Fitting a helical minibinder to a DUF4339 domain

A protein surface that mixes oily side chains with charged groups and exposed backbone poses an awkward chemical problem. A binder has to cover the nonpolar parts while repaying every polar group it takes away from water. Here the surface belonged to a DUF4339 domain-containing protein from an Erysipelotrichaceae bacterium, and the binder was an 80-residue helical miniprotein.

Target sequence: MSEYMMNDKTWYYLKNGQKEGPFNESEIIKLIKVGVLEAEDHIWMLDLKDWVLVDNSLFSIYMPVKEENEKN

Starting binder: SISLSEMKEEVKAFLERLVNEVPPLKEDVEEFLREVEERARTPEQLFAMVMRFLDVVMEKHPPQSREIKEFVKSLAEKMQ

Predicted structure:
Amino acid sequence: MSEYMMNDKTWYYLKNGQKEGPFNESEIIKLIKVGVLEAEDHIWMLDLKDWVLVDNSLFSIYMPVKEENEKN
Amino acid sequence: SISLSEMKEEVKAFLERLVNEVPPLKEDVEEFLREVEERARTPEQLFAMVMRFLDVVMEKHPPQSREIKEFVKSLAEKMQ
Repeated sequence: MSEYMMNDKTWYYLKNGQKEGPFNESEIIKLIKVGVLEAEDHIWMLDLKDWVLVDNSLFSIYMPVKEENEKN
Repeated sequence: SISLSEMKEEVKAFLERLVNEVPPLKEDVEEFLREVEERARTPEQLFAMVMRFLDVVMEKHPPQSREIKEFVKSLAEKMQ
């Protein structure tokens, strides 16, 4: 019975074989901005069938611009 | 920055366009918009609801992923 929409913590991430969570969206965004959660890591919440790469999720809009670091 | 009322209008307009492109989404979108009216109290709360809903839509309907990301990015920019 989760009737409150007060930044419900619904997200988990998987990094280096370790599952962490739950987090709300603001917390995931912060982890991305500080570099803890990266494009190759995975996130998931109950309504998703499977883990999703951060880079394939809507959280990817908060990832650093790739052109600054791309050499290839 | 965008008000909650303006943000709700933009979300509704986008989701109605999405239903036109992907008719099977109609019932999911109607349910989501009911939840928005019942539960969304701030732009930040609505944005979180939108992200959760649209990540699921992207999983089910990959061809719509680019337009969904562009919409969410545009929405996030208006909130600042």

Every structure and binding outcome here was predicted, and none was measured. A script chose the mutations and applied each set to the best design so far, the template. Target residues are always marked as such, and all others are the binder's.

At the start, the binder's third and fourth helices surrounded target Leu58. The third also reached target Trp11, Glu25 and a loop running through target Leu48, Lys49 and Asp50.

The Phe47Tyr + Glu59Gln design, set against the template, was a weaker predicted binder. Both sites lay on the third helix. Tyr47 gained a hydrogen bond to target Tyr62, but Gln59 traded glutamate's bonds to the backbone of target Lys49 and Asp50 for one to the backbone of target Asn56. A carboxylate readily accepts bonds from backbone NH groups, so the neutral amide may have held that loop less well.

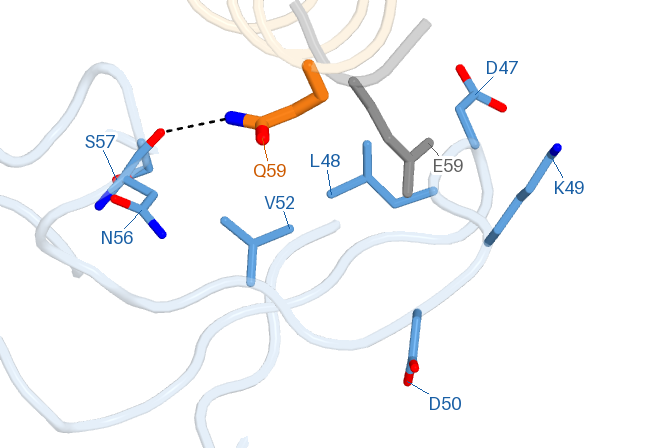
Glu59Gln near target Leu48, Lys49, Asp50 and Asn56, with the old side chain gray, the new one orange and target residues blue. Only one of the repeated predictions is pictured each time, with dashes for its possible hydrogen bonds; a bond that most other predictions lack is treated as absent in the text.

What Arg39Gln + Glu59Gln did was sharply reduce predicted binding. Gln59 shifted as before, while Gln39, on the second helix, lost arginine's hydrogen bond to the backbone of target Glu3. Giving up two polar attachments at once may explain the larger drop.

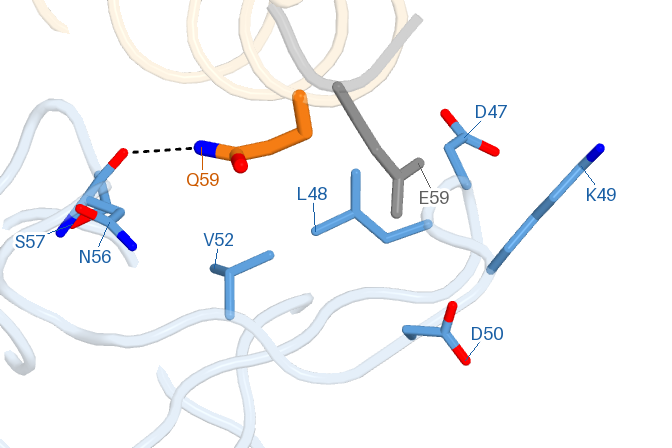
Glu59Gln beside target Leu48, Lys49, Asp50 and Asn56.

According to the prediction, Met51Ile + Met58Ser + Ile68Met bound far worse than the template. The complex could not be modelled reliably. All three original residues had touched target Leu58, and Met51 also met target Phe59, so a branched isoleucine and a small, polar serine plausibly spoiled the nonpolar cover.

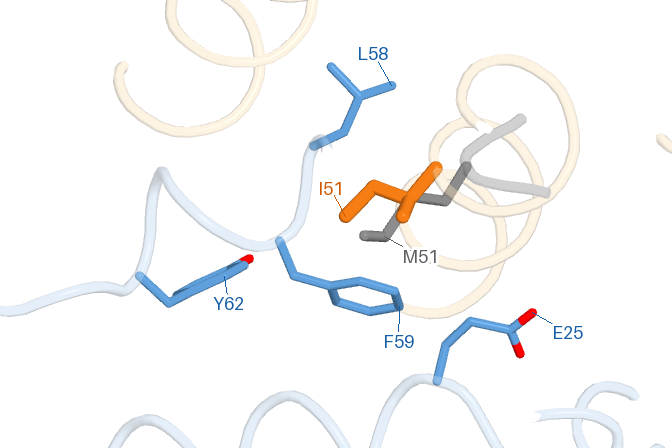
Met51Ile with target Glu25, Leu58, Phe59 and Tyr62.

The Phe53Lys + Asp55Glu design was a much stronger predicted binder and became the template. Position 53 made no lasting contact before or after. Glu55 kept aspartate's packing against target Trp11 and Leu58 and its bond to the latter's backbone, and it also reached target Leu48 and Ser57. The extra methylene probably improved the fit, though Lys53 may have helped indirectly.

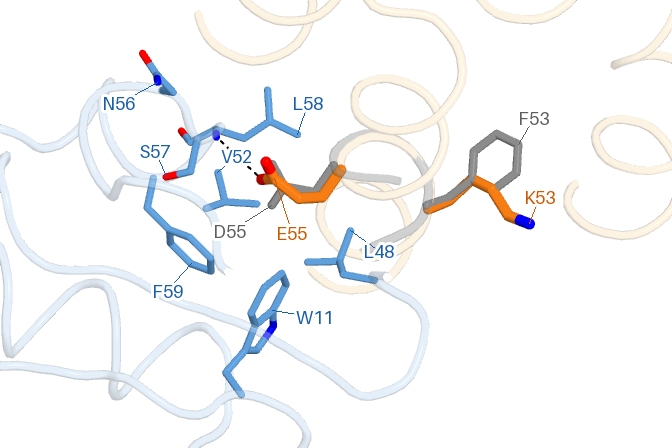
Asp55Glu and Phe53Lys, with target Trp11, Leu48, Ser57 and Leu58.

Glu55Tyr + Val56Gly cut predicted binding steeply, leaving no trustworthy binding arrangement. Tyrosine put a bulky ring where the carboxylate had bonded to the target backbone. Glycine removed the side chain that had rested on target Asp47, and it also tends to loosen helices. Either could have been responsible.

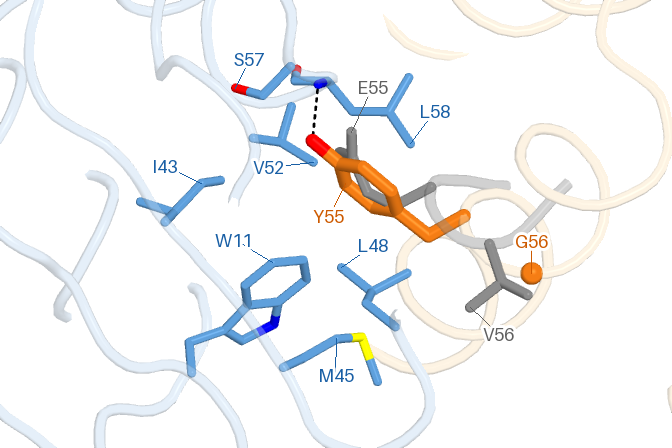
Glu55Tyr and Val56Gly near target Trp11, Met45, Leu48 and Leu58.

In the prediction, Glu38Phe + Arg52Leu + Glu59Asp bound worse than the template. Position 38 stayed clear of the target. Leu52 still touched target Trp11 and Met45 but lost arginine's salt bridge to target Glu25. Asp59 kept its charge yet lost both bonds to the loop backbone, suggesting that reach mattered too.

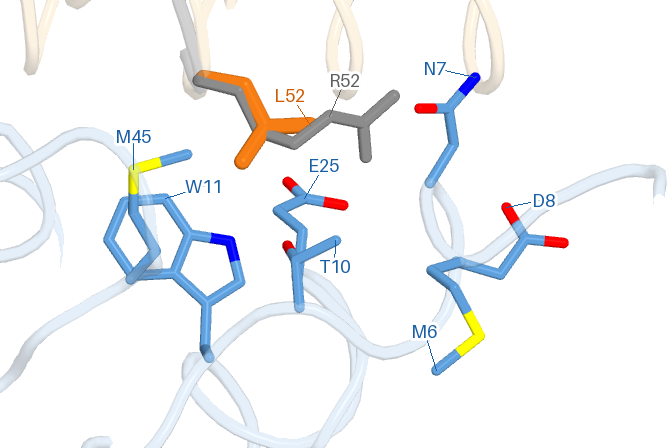
Arg52Leu with target Thr10, Trp11, Glu25 and Met45.

Arg39His + Glu59Val + Ala76Phe made a much weaker predicted binder. Position 39 only grazed the target with either residue. Phe76, on the fourth helix, settled against target Ile61 and Tyr62, but Val59 could not hydrogen bond to the loop, and Arg52 lost some packing. The new nonpolar contact apparently did not cover those losses.

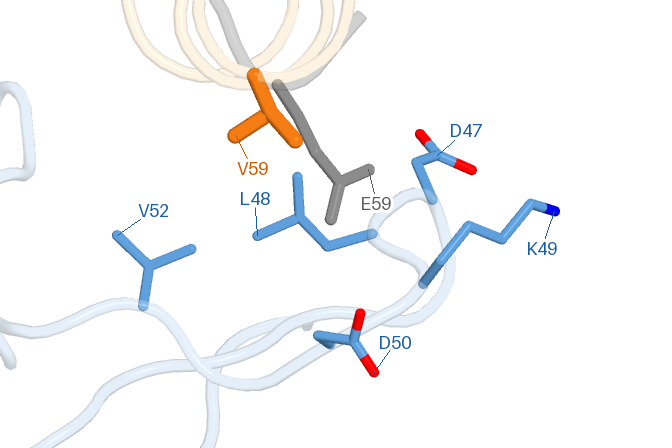
Glu59Val beside target Leu48, Lys49 and Asp50.

The effect of Phe47Val + Lys69Arg was to lower predicted binding. Arg69 kept lysine's contacts with target Leu58 and the backbone of target Asn56, adding a second hydrogen bond to that asparagine. Val47 hardly reached target Tyr62, which phenylalanine had packed against, so losing the ring may have outweighed the extra bond.

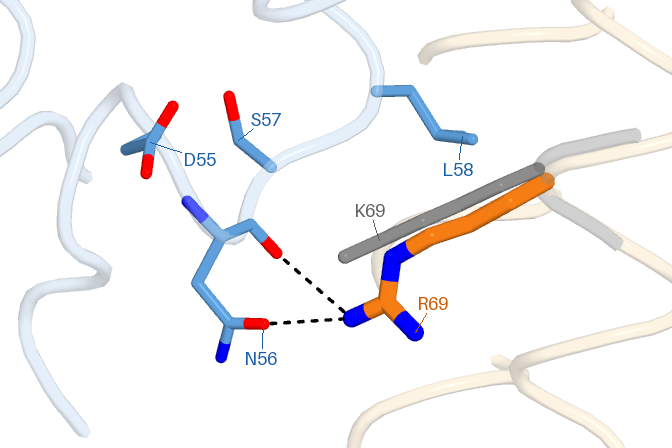
Lys69Arg near target Asp55, Asn56, Ser57 and Leu58.

Arg39Ala + Met49Trp + Met58Val was predicted to bind about as well as the template, which was retained. Arg39 had only brushed the target in this template, and neither residue at 49 engaged it. Val58 withdrew from target Leu58, hinting that methionine's contact there was dispensable.

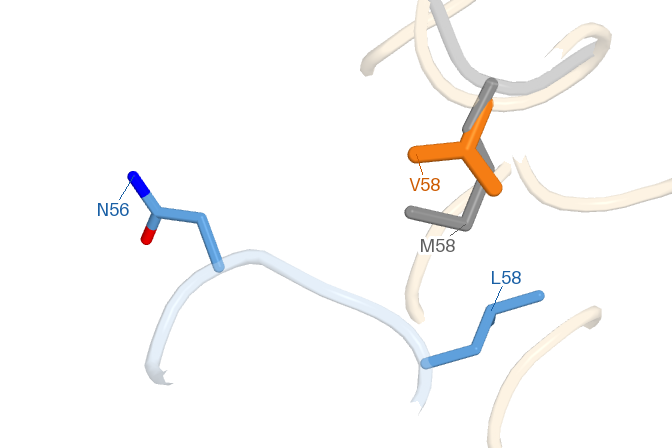
Met58Val with target Asn56 and Leu58.

Phe47Met + Ala48Tyr + Leu54Ile, all on the third helix, gave a far weaker predicted binder. Met47 largely let go of target Tyr62, Tyr48 spread from target Glu25 onto Ser26 and Ile29, and Ile54 moved against target Leu58. Meanwhile Glu55 and Lys69 stopped packing on that leucine, as though the new contacts had displaced better ones.

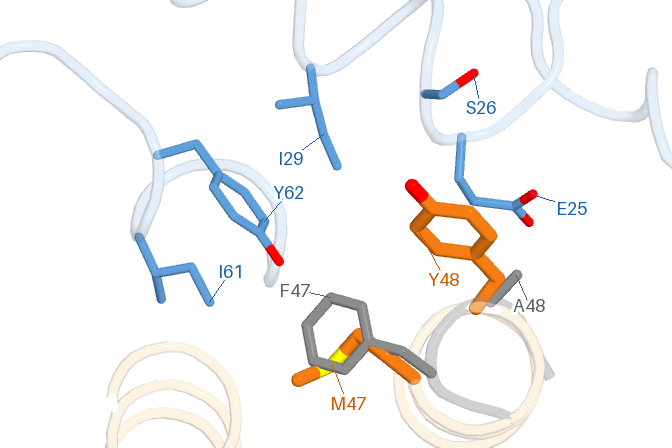
Ala48Tyr and Phe47Met, with target Glu25, Ser26, Ile29 and Tyr62.

What Met51Leu + Leu54Val + Ala76Leu did was greatly weaken predicted binding. Each gained packing: Leu51 on target Glu25, Val54 on target Leu58, and Leu76 on target Ile61 and Tyr62. Yet Glu55 again lost its packing on target Leu58. Valine and isoleucine both branch close to the backbone, so that shape at 54 may have disturbed the neighboring glutamate.

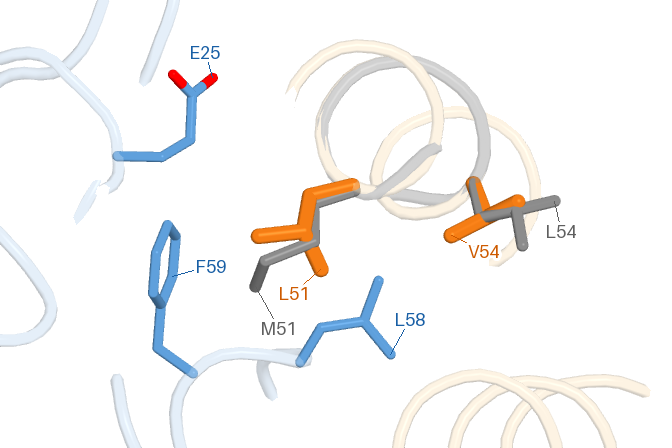
Met51Leu and Leu54Val near target Glu25, Leu58 and Phe59.

According to the prediction, Ala48Ser + Leu54Phe + Lys69Ile bound better and took over as the template. Ser48 turned alanine's simple contact with target Glu25 into a hydrogen bond. Phe54, like leucine, only skimmed target Leu58. Ile69 gave up lysine's backbone bond but stayed against that leucine. A small hydroxyl beside a carboxylate and a hydrocarbon beside a leucine are sensible pairings, though their contributions could not be separated.

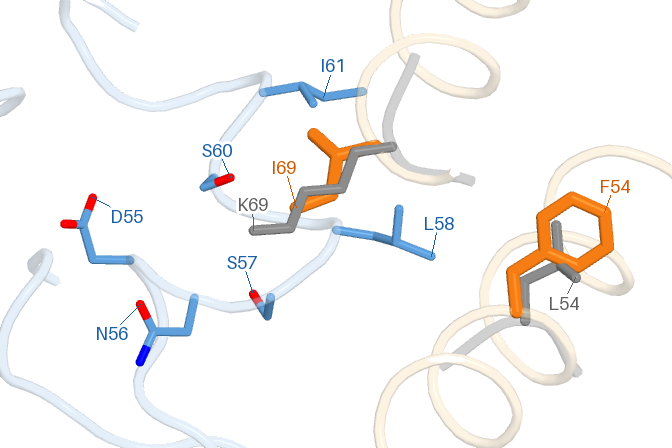
Lys69Ile and Leu54Phe, with target Asn56, Ser57 and Leu58.

The Arg52Ala + Glu55Lys + Val56Leu design was a far weaker predicted binder, with no dependable placement on the target. It removed the salt bridge to target Glu25, reversed the charge beside the backbone of target Leu58 and added bulk next to target Asp47. Losing two central polar contacts was the likeliest cause.

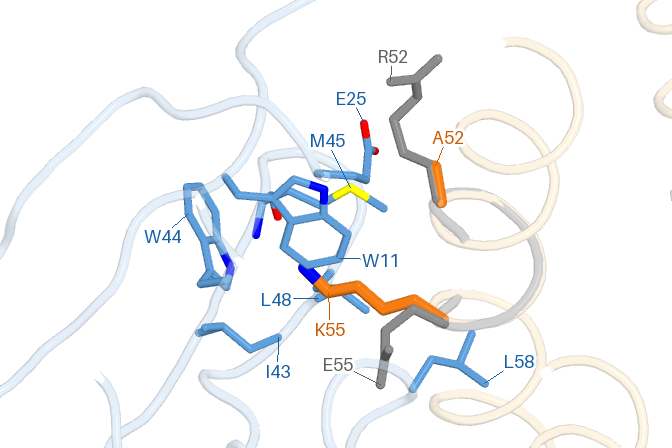
Glu55Lys and Arg52Ala laid onto the template's pose, near target Trp11, Glu25 and Leu58.

Phe54Ala + Lys73Trp drove predicted binding far down, and the docking was again uncertain. Phe54 had made little target contact, so its ring may have been supporting the binder's own fold. Tryptophan may also have been too large where Lys73 had lain against target Ile61.

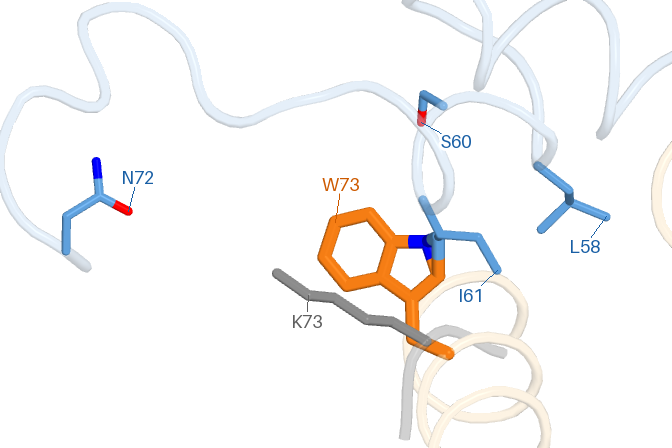
Lys73Trp with target Leu58, Ser60 and Ile61.

Glu59Lys + Ile69Arg was predicted to bind much worse than the template. Arg69 stayed on target Leu58 and added hydrogen bonds to target Ser60 and the backbone of target Ser57. Lys59 lost the loop bonds, however, and Ser48 lost its bond to target Glu25. Glu59 had sat near the like charge of target Asp50, but its backbone bonds were apparently worth that repulsion.

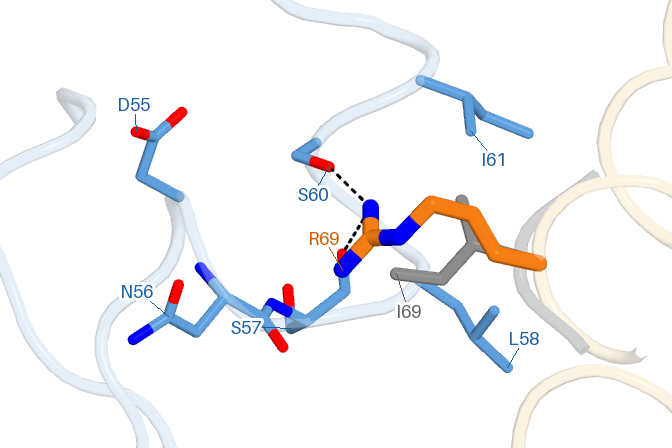
Ile69Arg near target Ser57, Leu58 and Ser60.

Met58Leu + Ile69Met yielded a weaker predicted binder. Both positions stayed against target Leu58, while contact with target Ser57 passed from 58 to 69. So small a change in contacts did not explain the decline.

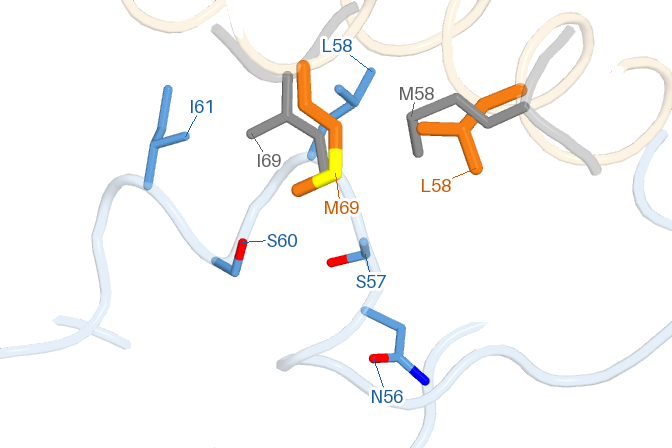
Ile69Met and Met58Leu beside target Ser57 and Leu58.

What Ile68Trp + Ile69Leu did was reduce predicted binding heavily, to the point that no reliable complex emerged. Ile68 had grazed target Leu58 and Ile69 had packed against it. The large tryptophan may have crowded the fourth helix, although the leucine could not be ruled out.

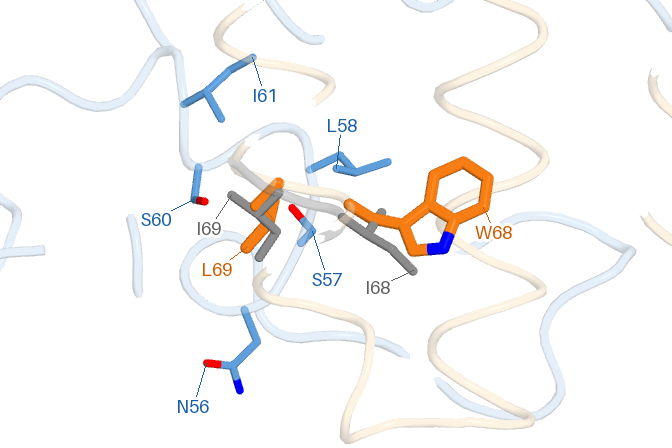
Ile69Leu and Ile68Trp laid onto the template's pose, near target Ser57, Leu58 and Ile61.

The best design overall carried Ala48Ser + Phe53Lys + Leu54Phe + Asp55Glu + Lys69Ile. It was predicted to bind far better than the starting design, with a confidently modelled interface.

Final binder: SISLSEMKEEVKAFLERLVNEVPPLKEDVEEFLREVEERARTPEQLFSMVMRKFEVVMEKHPPQSREIIEFVKSLAEKMQ

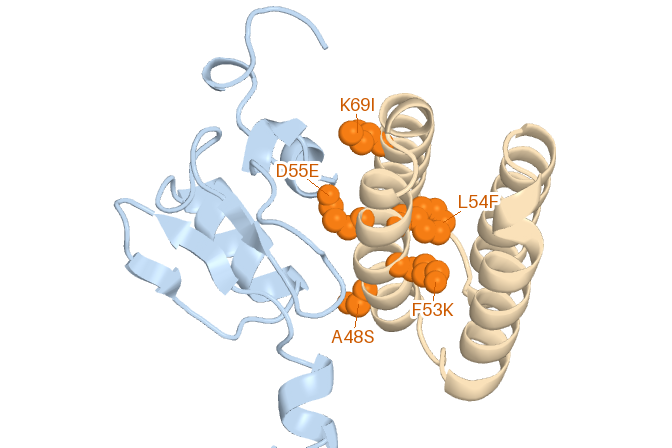
The final complex, with the target pale blue, the binder pale orange and side chains changed from the start as orange spheres.

For this target, the predictions favored a nonpolar cradle around target Leu58, made by Met51, Ile69, Val72 and the more replaceable Met58. Around it they favored polar side chains with the right reach: Glu55 at the backbone of target Leu58, Glu59 at the backbone of target Lys49 and Asp50, and Arg52 with the small Ser48 at target Glu25. Val56 and Lys73 covered the edges, and the best design had phenylalanine at 47 and 54.

The predictions disfavored designs that replaced Arg52, Glu55 or Glu59, put a small or beta-branched residue at 54, or added bulk at 68, 73 or 76. Mutations always came in groups, so these are trends across combinations. Extra contacts repeatedly failed to improve predicted binding when established ones were lost along the way.